Student: The target is the TnpV protein from Clostridia.

Target sequence: MLEEMTYKEVDGLLYPQIEMPDETEDLTKLGKYGRMAMNYLKENEPARYKTLMRFGKMYEKMSAVEEEANQLYDQLEMQYLAKHKPQNPSSTMEMWKIREQAKMQAEEVVLNQIVMRFH

Starting nanobody sequence: EVQLVESGGGLVQPGGSLRLSCAASGFTFSKNKMSWVRQAPGKGLEWIGRILPIGITDYNPSLKSLVTISRDNSKNTLYLQMNSLRAEDTATYYCARDVIVWDDDSNVIDVLDYWGQGTTVTVSS

A model of the two together, with the target as the first chain:
């Protein structure tokens, strides 16, 4: 179903009136991956970045990227921890290193496959 | 239960075009990566490409110029557009759900955990 559009008449001609939604408050609600994806577009795809900002679609798009990124991150972190157990289960240091490795490895995949891509 | 049903196969002349469809049910299609794979008669499986939930595609380099993968998340449908078809493109075409898992070397691989029954494309003059 098409959204209703309004028109403005200037000298007998009709022009569509497209109001640009102010996304400033919504954009502050983006998490880590949503902000990284937005910054990636700003630096690497400035025309796309400006288009999304102009039409007020940045938050919608970046929040979708963030949701997918977080879901994959959580899945990969959990899989990593299931496959990589400490040799000494009582070692707090070994456990911490494994958890940090899981986070770093999962993030690398998520950035590569989802976040640092053209959106 | 996960179900994938391909359709749109058939007989097509060389140089022709064809669009295959894959109807998905039993899982959240919009949150899952999907792949297309084909198997020519008497040959092994050949991966065609994949599409992420948000629409990013990756293709087999040898097929990249011949195919386009798309999806309509609102219809739970995956598509494969094929152009300039040749006799060697005769195959059964499968859609599959594509999940990323860790392999033993701390690298990720794609695993196709659910497959459709396939749709047959015959390219013949």
């Amino acid at each position: 179903m098409l959204e209703e559009m309004t028109y403005k008449e200037v000298d007998g001609l009709l022009y569509p009136q497209i109001e640009m939604p102010d996304e400033t408050e919504d954009l502050t609600k983006l998490g880590k991956y949503g902000r990284m994806a937005m910054n990636y577009l700003k630096e690497n795809e400035p025309a796309r970045y400006k288009t999304l900002m102009r039409f007020g679609k940045m938050y919608e798009k970046m929040s979708a990227v963030e949701e997918e990124a977080n879901q994959l991150y959580d899945q990969l972190e959990m899989q990593y921890l299931a496959k990589h157990k400490p040799q000494n289960p009582s070692s707090t240091m070994e456990m911490w290193k494994i958890r940090e490795q899981a986070k770093m490895q999962a993030e690398e995949v998520v950035l590569n496959q989802i976040v640092m891509r053209f959106h | 239960e996960v179900q994938l049903v391909e359709s749109g196969g058939g007989l097509v002349q060389p140089g022709g075009s064809l669009r295959l469809s894959c109807a998905a049910s039993g899982f959240t299609f919009s949150k899952n990566k999907m792949s297309w794979v084909r198997q020519a008669p008497g040959k092994g499986l050949e991966w065609i490409g994949r599409i992420l939930p948000i629409g990013i595609t990756d293709y087999n380099p040898s097929l990249k110029s011949l195919v386009t993968i798309s999806r309509d998340n609102s219809k739970n449908t995956l598509y494969l557009q094929m152009n300039s078809l040749r006799a060697e493109d005769t195959a059964t075409y499968y859609c599959a759900r594509d999940v990323i898992v860790w392999d033993d070397d701390s690298n990720v691989i794609d695993v196709l955990d659910y497959w459709g029954q396939g749709t047959t494309v015959t390219v013949s003059s």

All structures and effects on binding here are computed estimates, untested by experiment.

What does the binder edit S106->D do?

Tutor: S106, in CDR3, only grazes target Q105. The edit is predicted to improve binding. Aspartate forms a salt bridge with target K83 and a hydrogen bond with target H84, which probably outweigh the loss of binder W102's backbone hydrogen bond to K83. This mutant becomes the best design so far.

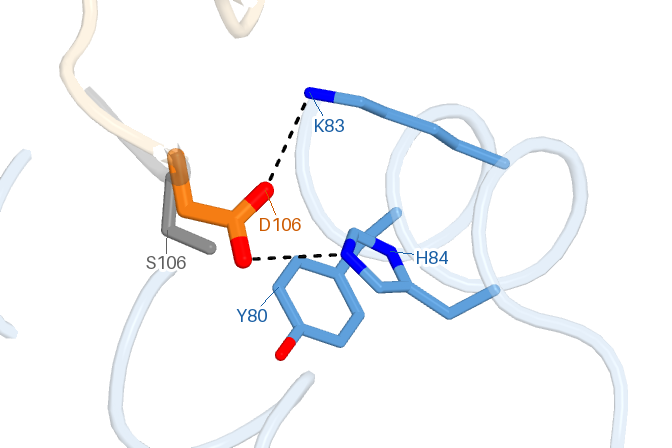
S106->D beside target Y80, K83 and H84, with the old side chain gray, the new one orange and target residues blue. Throughout, dashed lines are the polar contacts of just the one model drawn; some don't hold up in repeat predictions, and the text doesn't count them.

Student: What about V101->I on top of that?

Tutor: V101, also in CDR3, lightly brushes target Q79. Predicted binding stays about the same. Isoleucine makes equally faint contact, so its extra carbon seems to add nothing, and valine stays.

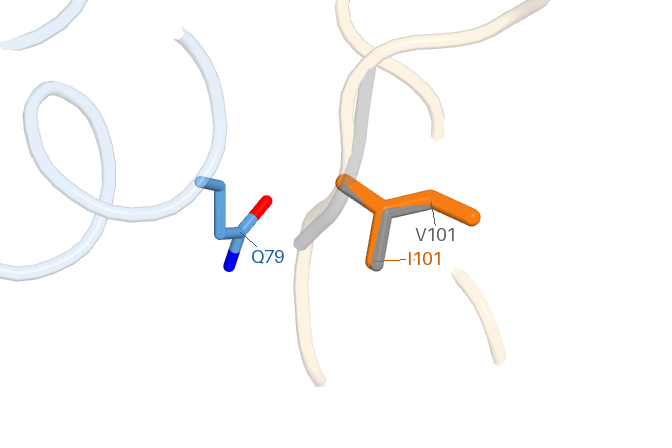
V101->I beside target Q79.

Student: And P53->Y, in CDR2?

Tutor: The proline rests against target E68. This edit is predicted to weaken binding and is dropped. Tyrosine still packs there and adds a hydrogen bond to the E68 backbone, so the contacts don't explain the loss.

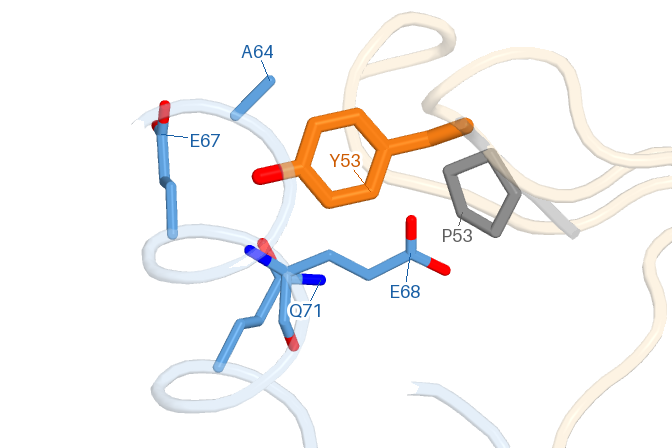
P53->Y with target A64, E67, E68 and Q71.

Student: How does D106->P fare?

Tutor: D106 bonds to target K83 and H84. The result is a large predicted loss, and the mutant cannot be placed reliably on the target. Proline removes the charge and restricts the backbone, and either could be responsible. D106 is kept.

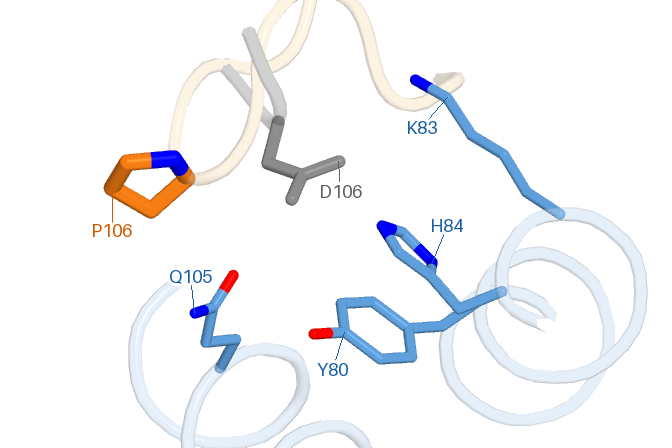
D106->P with target Y80, K83, H84 and Q105.

Student: What happens with V108->L?

Tutor: V108, in CDR3, lies against target V109. Leucine is predicted to impair binding, so valine remains. The longer side chain also reaches target L76 and Q105, but binder W102 loses its packing with target L76, A106 and V109. Despite some new contacts elsewhere, leucine appears to crowd the tryptophan off its patch.

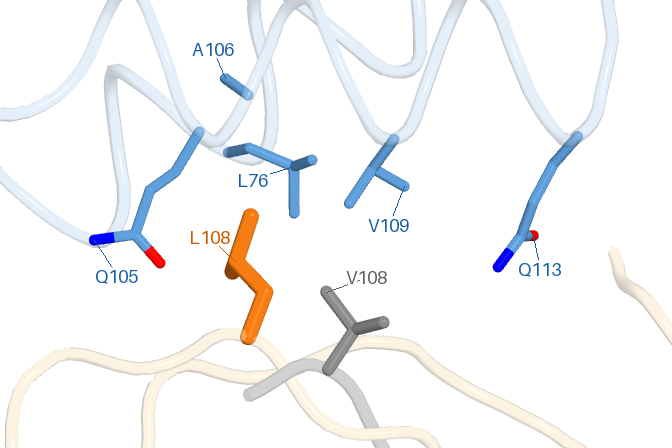
V108->L among target L76, Q105, A106 and V109.

Student: What does P53->Q give?

Tutor: It replaces the proline lying against target E68, for a predicted gain. Glutamine keeps that packing, bonds to E68 through its backbone and hydrogen-bonds to target Q71. Binder K33 also gains a salt bridge with E68. A flexible polar residue may suit this polar stretch of helix, even though CDR3 sheds some contacts and binder R50 moves near the like-charged target R117. The best design so far now carries Q53 and D106.

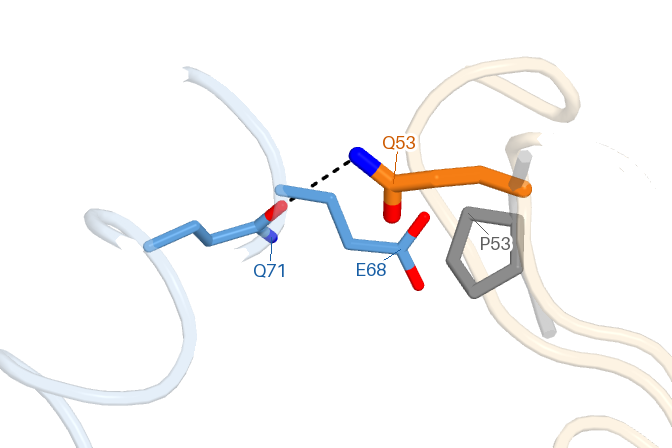
P53->Q beside target E68 and Q71.

Student: And shortening it, with Q53->N?

Tutor: Q53 engages target E68 and Q71. There is little predicted change. Asparagine makes the same contacts, suggesting that either amide length fits. Q53 stays.

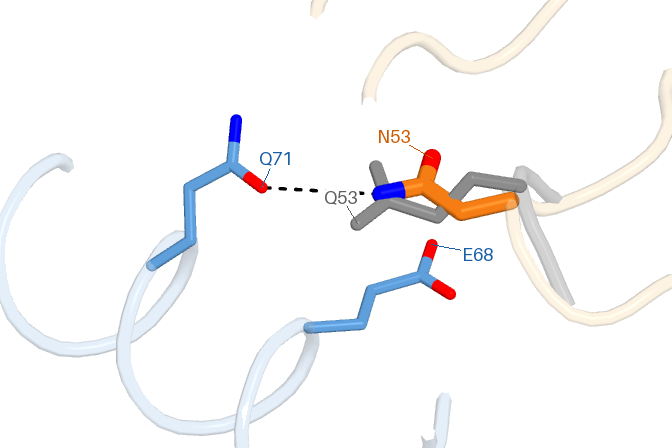
Q53->N beside target E68 and Q71.

Student: What about D103->E together with D104->N?

Tutor: In CDR3, the D103 backbone hydrogen-bonds to target K83, which D104 just skims. The pair is predicted to weaken binding severely and is set aside. No dependable bound arrangement emerges. Less negative charge near the lysine or an altered loop shape could matter, but neither edit can be singled out.

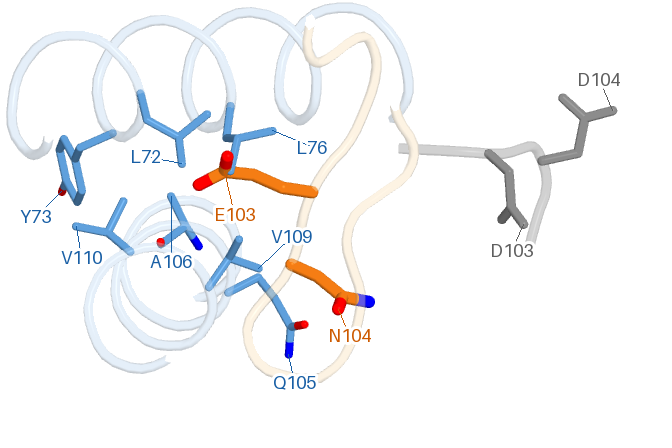
D103->E and D104->N, laid onto the earlier design's pose, with target L72, L76, Q105 and V109.

Student: How does K33->I, in CDR1, compare?

Tutor: K33 has the salt bridge with target E68. Predicted binding is roughly level with the best design so far, which keeps its lysine. Isoleucine hardly reaches E68, and hydrogen bonds from binder Q53 to target Q71 and binder I100 to target Q75 disappear. The bridge may be worth little, as is common when water competes for the charges.

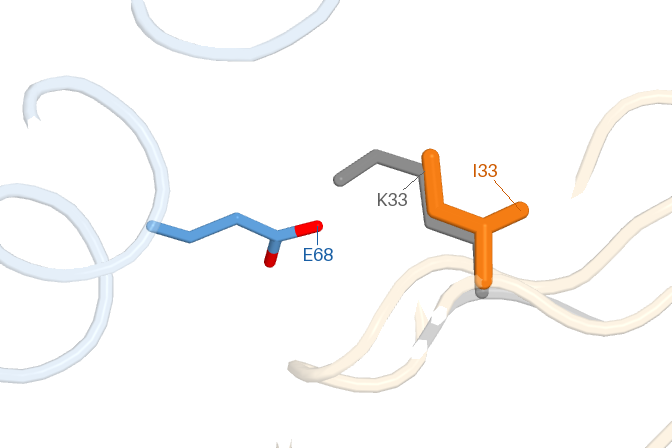
K33->I beside target E68.

Student: What do I56->L and V108->A do together?

Tutor: I56, in CDR2, sits against target R117 and H119, and V108 against target V109. Together the edits are predicted to strengthen binding. Both new residues keep those partners. Binder W102 regains packing with target A106, and the backbone bond of binder I100 shifts from target Q75 to Q79, while Q53 loses its bond to target Q71 and W102 its backbone bond to target Q79.

Alanine may leave the tryptophan more room, which would fit the loss with leucine at 108, but its effect cannot be separated from that of L56. Both edits join the best design so far.

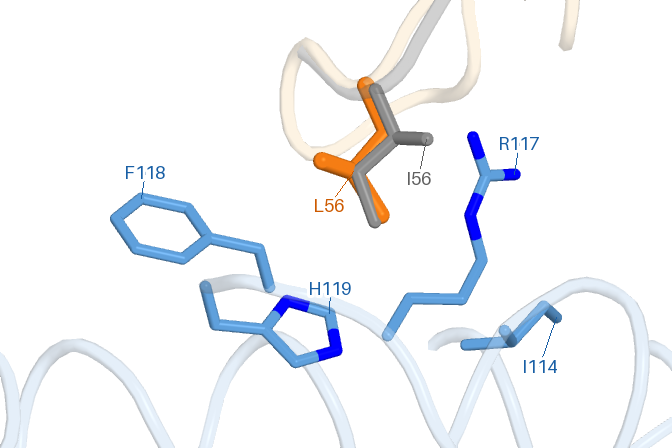
I56->L with target I114, R117, F118 and H119.

Student: What about Q53->Y in this setting?

Tutor: Q53 packs against target E68 and bonds to it through the backbone. A large predicted loss follows, so glutamine is retained. Tyrosine hydrogen-bonds to the backbone of target E67 and E68, but binder K33 loses its salt bridge and binder V101 its packing with target Q79. Since tyrosine also trailed proline, its bulky ring may shift how the binder sits.

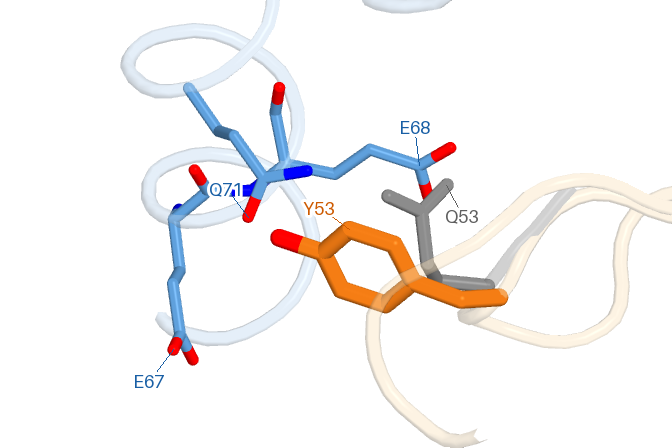
Q53->Y with target E67, E68 and Q71.

Student: And W102->F?

Tutor: This CDR3 tryptophan nestles among target L76, Q79, Y80, Q105, A106 and V109, and hydrogen-bonds to the L76 backbone. Phenylalanine is predicted to impair binding. It gains backbone bonds to target Q79 and K83, but loses the L76 bond and the packing with Q79 and A106. The site probably prefers tryptophan's larger ring and its NH donor, and W102 stays.

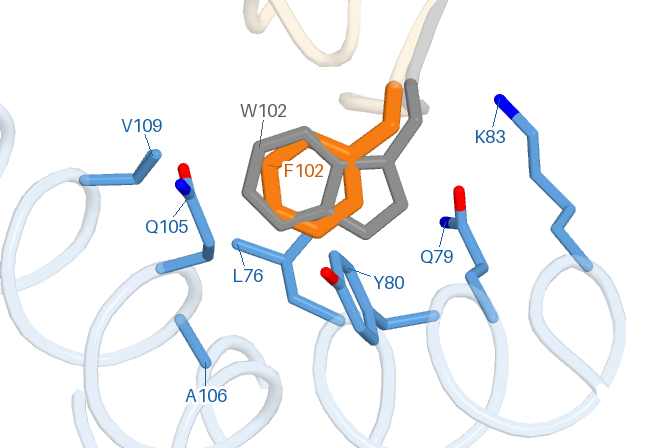
W102->F among target L76, Q79, Y80, A106 and V109.

Student: How about K31->N with L52->S?

Tutor: K31, in CDR1, makes a salt bridge with target E67 and a backbone bond to target Q71. L52, in CDR2, has glancing contact with target E68, Q113, I114 and R117. This mutant is predicted to weaken binding greatly and is not carried forward. Its placement is too uncertain to read contacts from. The cause could be the lost charge, the lost leucine bulk or both.

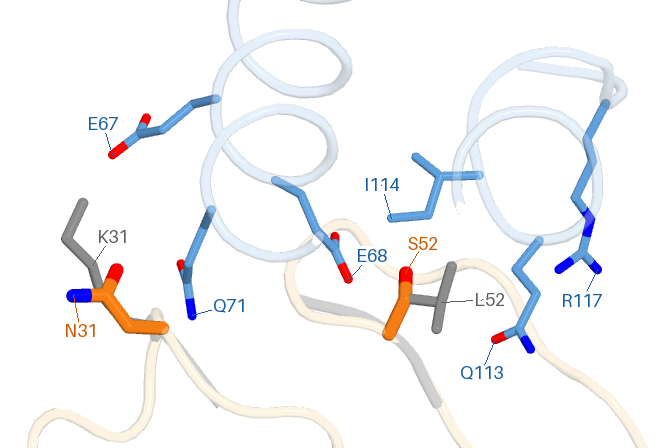
K31->N and L52->S, laid onto the earlier design's pose, with target E67, E68, Q71 and R117.

Student: What comes of I54->S with D106->G?

Tutor: I54, in CDR2, covers target A64, V65 and E68 and has a backbone bond to E68, while D106 pairs with target K83 and H84. The predicted loss is large, and neither edit is kept. There is no trustworthy model of this complex. Removing both hydrophobic packing and a salt bridge is a plausible cause, though their shares are unknown.

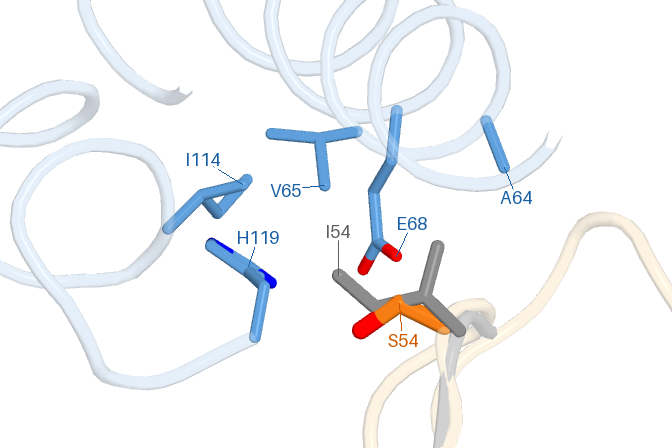
I54->S, laid onto the earlier design's pose, with target A64, V65 and E68.

Student: And V101->Y?

Tutor: In the best design so far, V101 packs against target Q79. Tyrosine is predicted to impair binding sharply, so valine stays. The ring scarcely meets Q79, and binder K31, K33 and Q53 lose polar contacts with target Q71 or E68. Since isoleucine was tolerated, the much larger ring may disturb the wider fit.

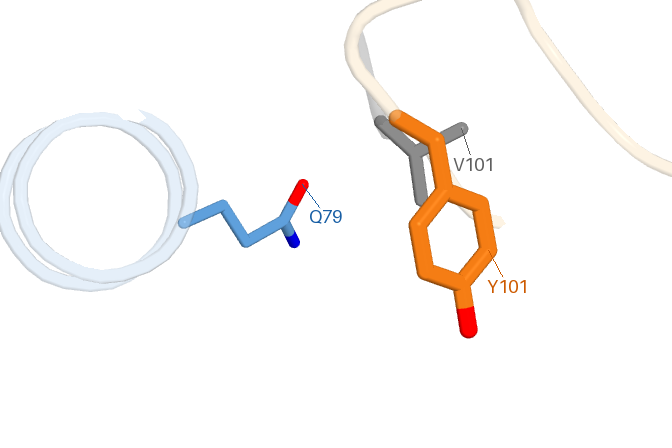
V101->Y beside target Q79.

Student: Which design ranks highest overall?

Tutor: The one carrying P53->Q, I56->L, S106->D and V108->A. It is predicted to bind far better than the start, and its interface is modelled with confidence.

Its sequence: EVQLVESGGGLVQPGGSLRLSCAASGFTFSKNKMSWVRQAPGKGLEWIGRILQIGLTDYNPSLKSLVTISRDNSKNTLYLQMNSLRAEDTATYYCARDVIVWDDDDNAIDVLDYWGQGTTVTVSS

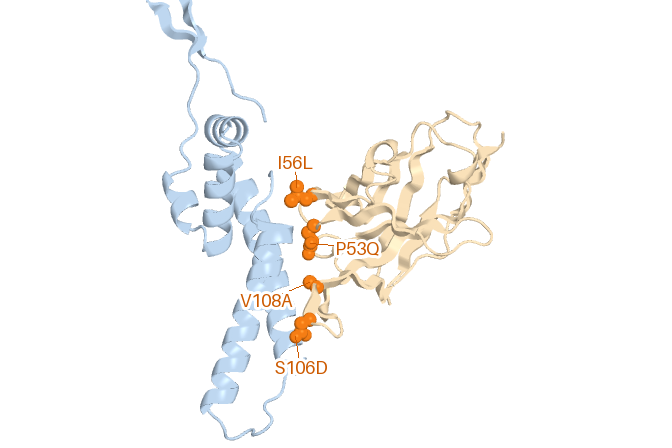
The whole final complex, with the target pale blue, the binder pale orange and side chains that differ from the start as orange spheres.

Student: So what does this target want from a binder?

Tutor: In CDR3, the predictions favor tryptophan at 102, against the target helices bearing L76 and V109, and aspartate at 106, facing target K83 and H84. They also favor modest side chains nearby: valine or isoleucine at 101 and a small residue at 108, though alanine there was assessed only alongside L56.

In CDR2, they favor an amide at 53, beside target E68. The top design also sets aliphatic I54 against target A64 and V65, L56 against target R117 and H119, and acidic D58 opposite R117. In CDR1, K31 pairs with target E67, though its own contribution is unresolved, while K33 appears replaceable.

The predictions argue against tyrosine at binder positions 53 and 101, phenylalanine at 102, proline at 106 and leucine at 108, and against the paired edits at 103 and 104, 31 and 52, and 54 and 106. A larger side chain can add contacts of its own and still lower predicted binding, so judge it also by what the rest of the interface loses.